The target is a bacterial colanic acid biosynthesis acetyltransferase.

Target sequence: MQIESPNAPLRHPRAELPSHRPGDPYFRALFWRLLGQWIFRFSFHNWYALRCIILRLCGARLHPSVKIRASARIDRPWNLTMGKLSAVGDKATLNCRSRINVGDFCTISQHSKVYTQADDPLDPDSRLYTAPVNILKDAWVAADVMIMPGVTIGEGVVVGARGMVDRNLPPWTICTGQPSEPRRERPMLRRPEDDNTPRWKGAL

Starting nanobody, numbered sequentially like the target: QVQLQESGGGLVQPGGSLRLSCAASGSTKGIEIMGWYRQPPGKQREWVATIESDGGTFYADSVKGRFAISRDNAKNTVYLQMNDLKPEDTAVYYCNAMGIIGLSWGQGTQVTVSS

This is the structural model for those sequences.
């Protein structure tokens, strides 16, 4: 028995979350807007450690092994958390109006956009809502993916290129389409504890 | 934390049916997705079916049309109705639950399809 059709209208599984917009830290926001983002943007392509230091000075909670391309756009570093050996590709956008939490060994590939703020289509006043995004460990977000506010990308998920994610995705599945839905199983990664092999080496 | 208890596994002949249950206890308010996975002998654990908090269901191609996932929100329990079972469905079946607080797995229940 099918409880809900795959063709159901686009709905956010976590719609109706209260608007949650942490206040900007004045001095970190000023530094990021006036200086930090420009140092970040114009850094040499392989200066990953400098970019992480700048983001951490602006309040980001990044493991030192995180690699973020200089062309990535991050509006509020103080709302970003990223675990070890995770990567953000060229021209990806992290819209951190609410928190974006990225686990260990994750890749957000080029041109992908992570939104934590959007218009609520079910609100008759079309008011903005914010909701955090969680990308759990070993997840791989391929190129040109759009991630809507309030979703959790489960552990080990692959989101296929050009996907649009408006729902939580179950762990260890390959998800494709607009909207992205689980299609096939992804083999679980056999990672020894403390293995530091990065997933992003081929993606950067 | 969320604790998961599977039940309903057993031995069944080909073409038979089984109904698996998975009861969630603990901090169940944060559960957003529940699902079933299976590990066939000598193979990696693979996805079988998912049910989301809004009632949406998804199935792997190998079980579509034969298996049905459902939930009882009052009991925080998810079910997997397995019909027309085949020998290749033999596996340890695992329930999981996922939400903002993380991913939890059950201990598994053995399903054996053999004449």
């Amino acid at each position: 028995m099918q409880i809900e059709s795959p063709n159901a209208p686009l709905r956010h599984p976590r719609a109706e979350l209260p608007s949650h917009r942490p206040g900007d830290p004045y001095f970190r926001a000023l530094f990021w807007r006036l200086l930090g983002q420009w140092i970040f943007r114009f850094s040499f392509h392989n200066w990953y450690a400098l970019r992480c230091i700048i983001l951490r000075l602006c309040g980001a909670r990044l493991h030192p092994s995180v690699k973020i391309r200089a062309s990535a756009r991050i509006d509020r570093p103080w709302n970003l958390t990223m675990g070890k050996l995770s990567a953000v590709g060229d021209k990806a956008t992290l819209n951190c109006r609410s928190r974006i939490n990225v686990g260990d060994f994750c890749t957000i590939s080029q041109h992908s956009k992570v939104y934590t703020q959007a218009d609520d289509p079910l609100d008759p006043d079309s008011r903005l809502y914010t909701a955090p995004v969680n990308i759990l460990k070993d997840a791989w977000v391929a190129a040109d993916v759009m991630i809507m506010p309030g979703v959790t990308i489960g552990e080990g998920v692959v989101v296929g290129a050009r996907g649009m994610v408006d729902r939580n995705l179950p762990p260890w599945t390959i998800c494709t389409g607009q909207p992205s839905e689980p299609r096939r199983e992804r083999p679980m990664l056999r990672r020894p504890e403390d293995d530091n092999t990065p997933r992003w080496k081929g993606a950067l | 934390q969320v604790q998961l208890q599977e039940s309903g596994g057993g031995l069944v002949q080909p073409g038979g049916s089984l109904r698996l249950s998975c009861a969630a206890s603990g901090s169940t308010k944060g559960i957003e997705i529940m699902g079933w996975y299976r590990q066939p002998p000598g193979k990696q654990r693979e996805w079988v079916a998912t049910i989301e908090s809004d009632g949406g269901t998804f199935y792997a191609d190998s079980v579509k049309g034969r298996f049905a996932i459902s939930r009882d929100n009052a009991k925080n329990t998810v079910y997997l109705q397995m019909n027309d079972l085949k020998p290749e469905d033999t596996a340890v079946y695992y329930c999981n639950a996922m939400g903002i607080i993380g991913l939890s797995w059950g201990q598994g229940t053995q399903v054996t399809v053999s004449s």

All structures and outcomes here are computed rather than measured, with each sequence change judged by how a prediction rates the interface.

The first design makes the substitution L103N in the nanobody's CDR3, where the leucine rests against target E155 and P171. The modelled interface is essentially unchanged, and the starting sequence remains the reference, the best design so far. In a shifted pose, the asparagine only grazes target L136, E155 and P171. A polar side chain of roughly leucine's size appears tolerable.

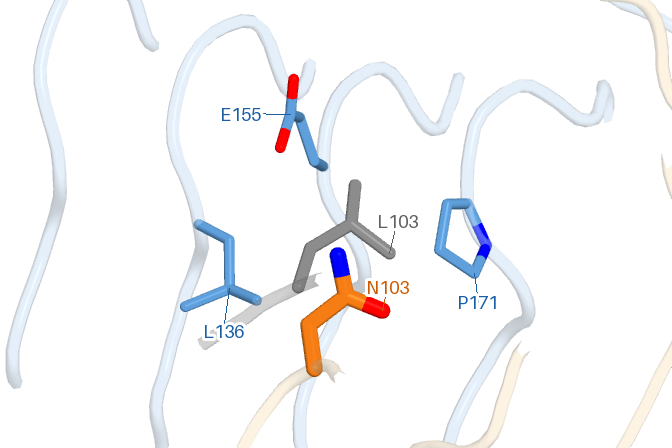
L103N beside target L136, E155 and P171, with the old side chain gray, the new one orange and target residues blue. Only one of the repeated predictions is pictured each time, with dashes for its possible hydrogen bonds; some don't hold up in repeat predictions, and the text doesn't count them.

The next design combines D54H in CDR2 with I100D and L103M in CDR3. Binder D54 lies at the fringe of target R167, I100 brushes R14, N134 and T152, and L103 contacts E155 and P171. The combination falls far behind in the prediction. No reliable binding arrangement emerges, so neither a contact nor a single substitution can be blamed.

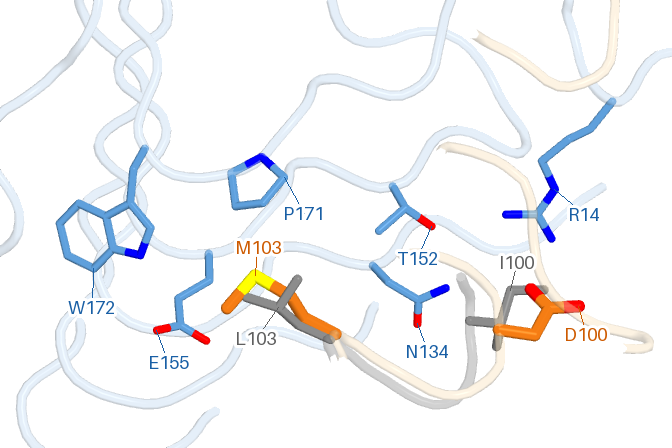
L103M and I100D laid onto the reference pose, near target R14, N134, T152, E155, P171 and W172.

L103A trims the binder leucine that meets target E155 and P171 to a methyl group. The modelled interface deteriorates sharply, leaving the nanobody's placement uncertain. Since asparagine is tolerated, the likely requirement is enough bulk to reach this surface, more than hydrophobicity itself.

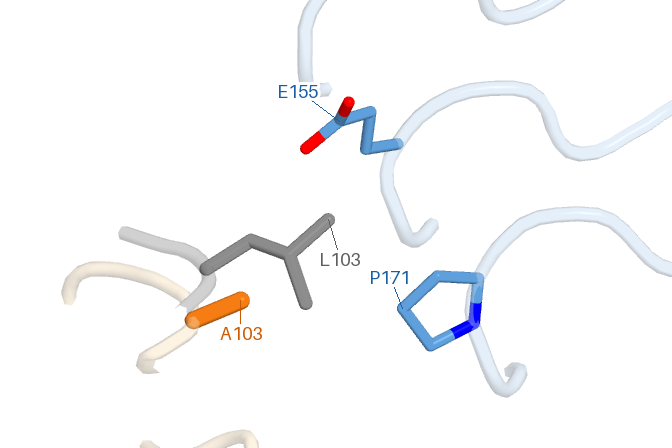
L103A with target E155 and P171.

In CDR1, E32H replaces a glutamate that forms a salt bridge with target R14 and leans on N168. The design draws level in silico, and the reference stands. The pose adjusts, with the histidine lying against target E16 and N168. The salt bridge seems dispensable, or else the new packing compensates for it.

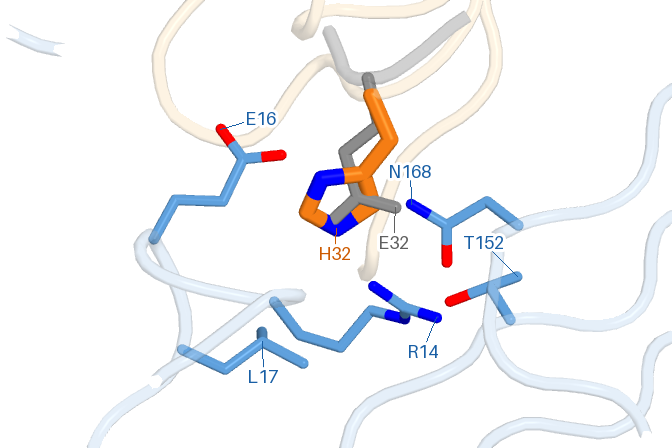
E32H among target R14, E16, L17, T152 and N168.

L103Y puts an aromatic ring in place of the leucine on target E155 and P171. The substitution is computed to be unfavorable. The tyrosine reaches target L136 and hydrogen-bonds to E155, but the nanobody shifts, separating its E32, I33 and F58 from target N168, L169 and R167, respectively. The ring is probably too large to fit without cost elsewhere.

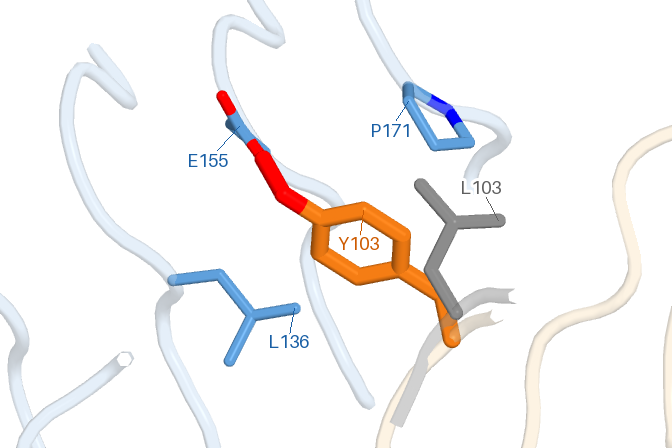
L103Y with target L136, E155 and P171.

E52G and D54L in CDR2 are joined by I100V in CDR3. Binder E52 lies against target R167 in a salt bridge, D54 skirts the same arginine, and I100 lightly meets R14, N134 and T152. This design underperforms badly in silico and yields no dependable pose. Removing both acids beside an arginine is a plausible cause, though the individual effects cannot be separated.

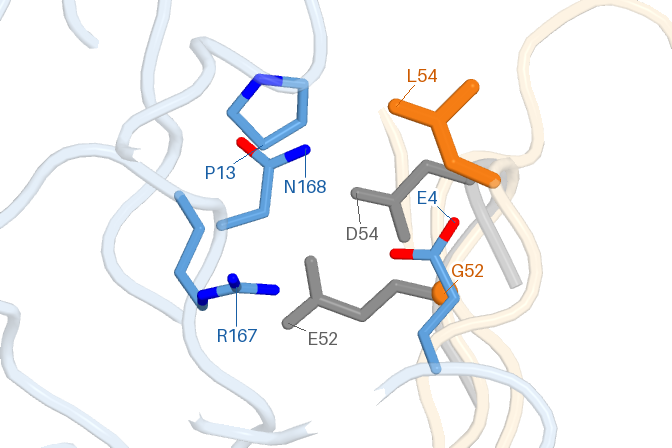
D54L and E52G superimposed on the reference pose, with target E4, P13, R167 and N168.

E52H changes only the CDR2 glutamate paired with target R167. It comes out behind in the prediction. The histidine still touches the arginine but forms no salt bridge, and the shifted pose also breaks the one between binder E32 and target R14. A largely neutral ring seems a poor stand-in for a carboxylate beside this positive charge.

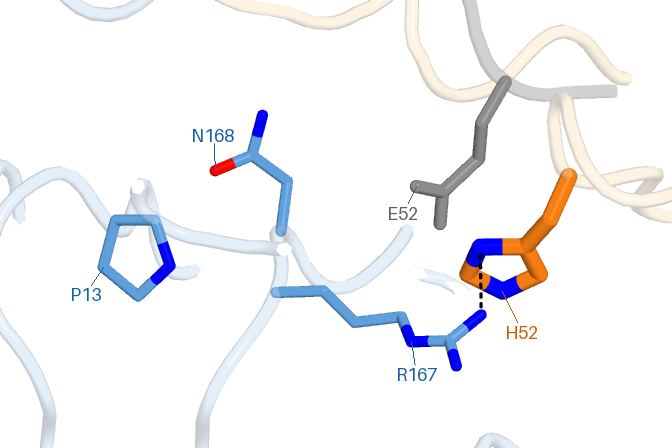
E52H near target P13, R167 and N168.

I100S exchanges the CDR3 isoleucine, only loosely in touch with target R14, N134 and T152, for a small polar residue. The modelled interface improves, and this design becomes the reference. The serine settles against target N134. It probably suits these polar surroundings better than a branched hydrocarbon that finds little to bury itself against.

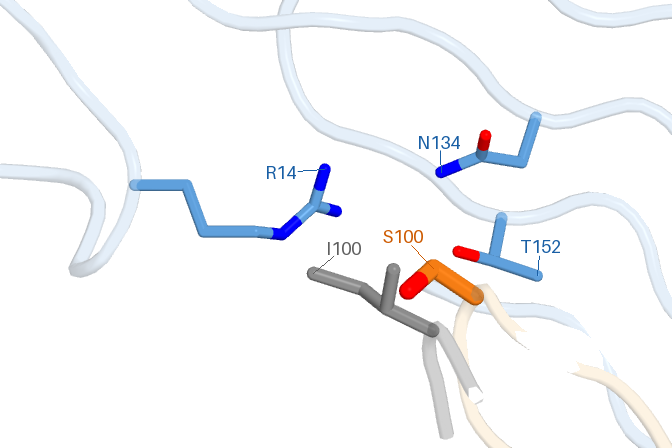
I100S with target R14, N134 and T152.

With S100 carried forward, I33R introduces a long, charged side chain where the CDR1 isoleucine covers target N168, L169 and P170. The result is computed to be strongly unfavorable. The nanobody adopts a different pose, with the arginine against target M146 and hydrogen-bonded to the backbone of D144, R162 and G163. The original patch apparently suits a compact nonpolar residue and cannot accommodate arginine.

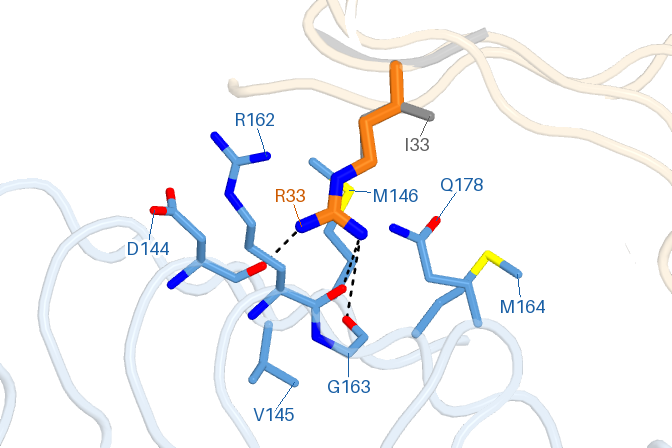
I33R with the old binder laid onto the new pose, among target D144, V145, M146, R162, G163, M164 and Q178.

Another design pairs T50R and F58L in CDR2 with L103D in CDR3. Binder T50 sits on target P170, F58 spans R167, E181 and P182, and L103 meets E155 and P171. The modelled interface deteriorates severely, and no pose can be trusted. Crowding at P170, loss of the aromatic ring and an acid next to E155 could each contribute.

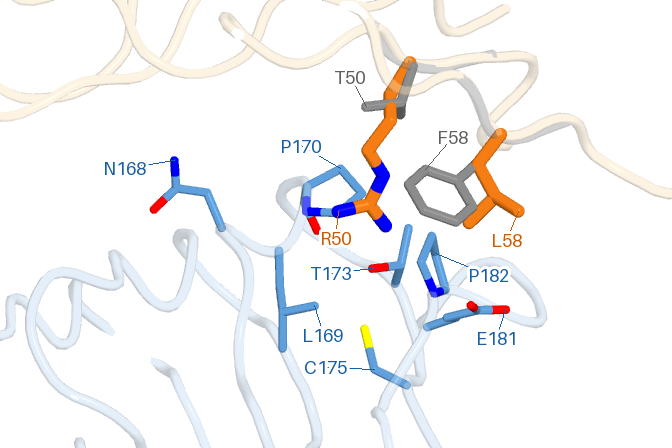
F58L and T50R laid onto the reference pose, with target N168, L169, P170, T173, C175, E181 and P182.

E32Q in CDR1 is tested with G102R and L103Y in CDR3. In the current reference, binder E32 pairs with target R14 and hydrogen-bonds to T152, G102 just reaches L136, and L103 rests on E155 and P171. The design underperforms in silico. The glutamine hydrogen-bonds to target N168, the arginine finds no lasting partner, and the tyrosine contacts L136 and P171 while bonding to E155. Binder F58 again parts from target R167, echoing L103Y alone, though the tyrosine need not be the sole cause.

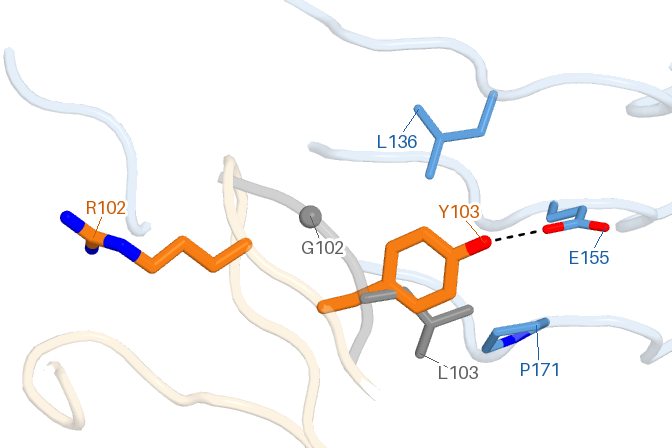
L103Y and G102R with the old binder laid onto the new pose, near target L136, E155 and P171.

G102L adds a side chain to the CDR3 glycine at the edge of target L136. The design ends up behind in the prediction. The leucine makes no stable target contact, and as the pose shifts, binder E32 trades its hydrogen bond to target T152 for one to N168. Glycine may allow a loop shape that larger residues disturb while offering no contact in return.

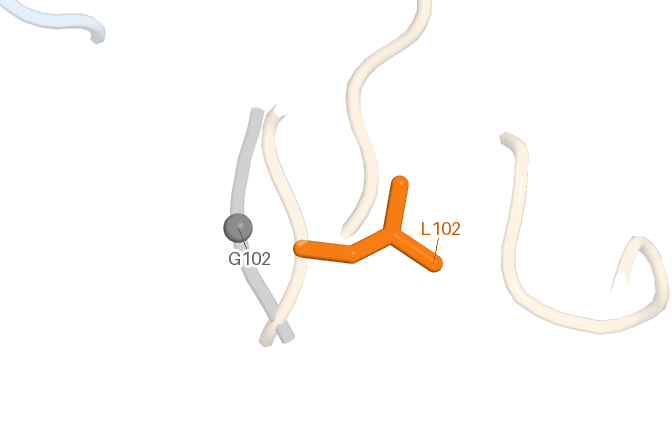
G102L with the old binder laid onto the new pose, where no target residue is close enough to be drawn.

I33L, T50A and L103Y together alter a residue in each CDR. Binder I33 lies along target N168, L169 and P170, T50 meets P170, and L103 contacts E155 and P171. The set is computed to be highly unfavorable, with no well-defined pose. L103Y alone costs less, which suggests that reshaping the contacts around P170 adds to the damage.

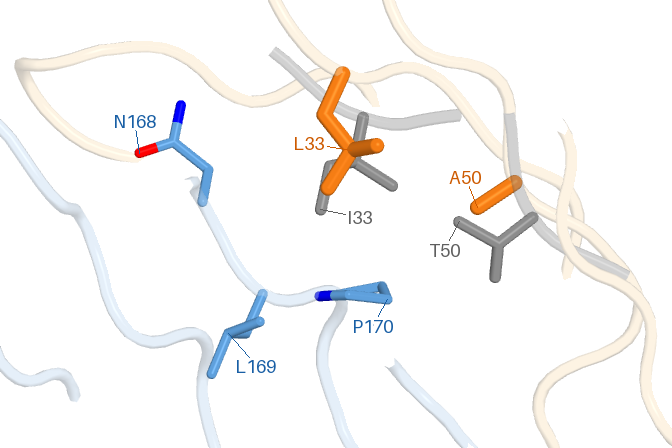
I33L and T50A with target N168, L169 and P170.

F58Y adds a hydroxyl to the CDR2 ring that lies across target R167, E181 and P182. The modelled interface deteriorates. The tyrosine keeps E181 and P182 and gains a hydrogen bond to R167, while binder I33 loses touch with target L169. These small changes do not clearly explain the result.

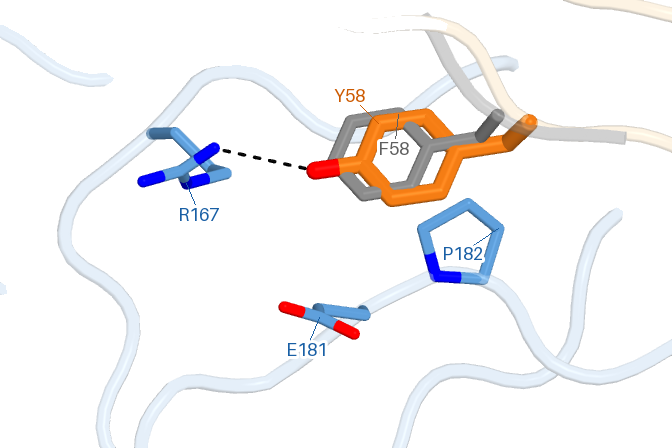
F58Y with target R167, E181 and P182.

F58Y returns alongside E32N in CDR1 and G99M in CDR3. Binder F58 contacts target R167, E181 and P182, E32 bonds to R14 and T152, and G99 lies marginally against L136 and T152. The combination outperforms the reference in silico and replaces it. The asparagine keeps the T152 hydrogen bond and rests on target N168, the tyrosine again bonds to R167, and the methionine remains peripheral. In the shifted pose, binder S100 leaves target N134, and binder E52 and D54 form salt bridges with target R11. Because F58Y alone is unfavorable, the gain presumably depends on one or both accompanying substitutions, perhaps through this repositioning.

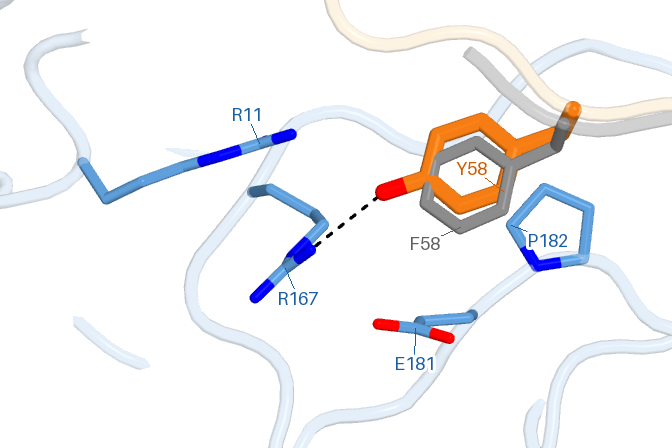
F58Y with target R11, R167, E181 and P182.

This design, carrying E32N, F58Y, G99M and I100S, is the best overall. Its interface is confidently modelled and comes out far ahead of the start in the prediction.

Final sequence: QVQLQESGGGLVQPGGSLRLSCAASGSTKGINIMGWYRQPPGKQREWVATIESDGGTYYADSVKGRFAISRDNAKNTVYLQMNDLKPEDTAVYYCNAMMSIGLSWGQGTQVTVSS

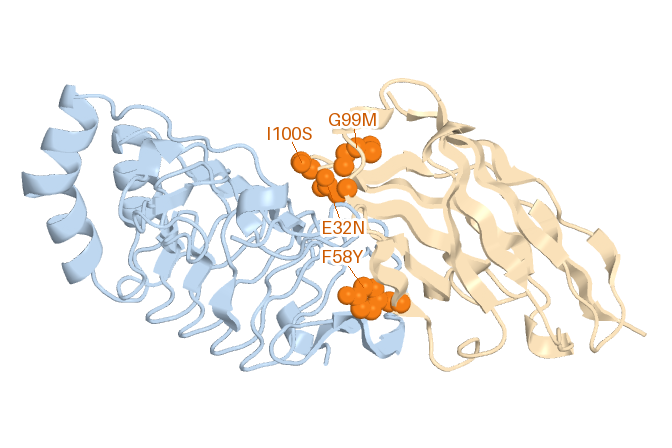
The final complex, with the target pale blue, the binder pale orange and side chains that differ from the start as orange spheres.

The predictions favor a binder that closely covers target N168 through P171. Compact I33 and T50 lie over P170, while M98 and L103 meet P171. Position 103 does best with a medium-sized side chain, since leucine and asparagine both serve, whereas alanine and tyrosine fall short. The framework extends the interface, although these positions are never varied: Y37 hydrogen-bonds to the backbone of target P171, W47 covers T173, P182, R184 and E185, and R45 and W105 flank M188.

Around this core, the predictions favor an acid at binder position 52 near the target's arginines, a small polar residue at 100 and glycine at 102. Position 32 needs no negative charge, and an aromatic ring at 58 lies over target E181 and P182, with tyrosine favored only in combination with N32 and M99. They disfavor arginine at 33, added bulk at 102, and a new hydrogen bond gained at the expense of the surrounding fit.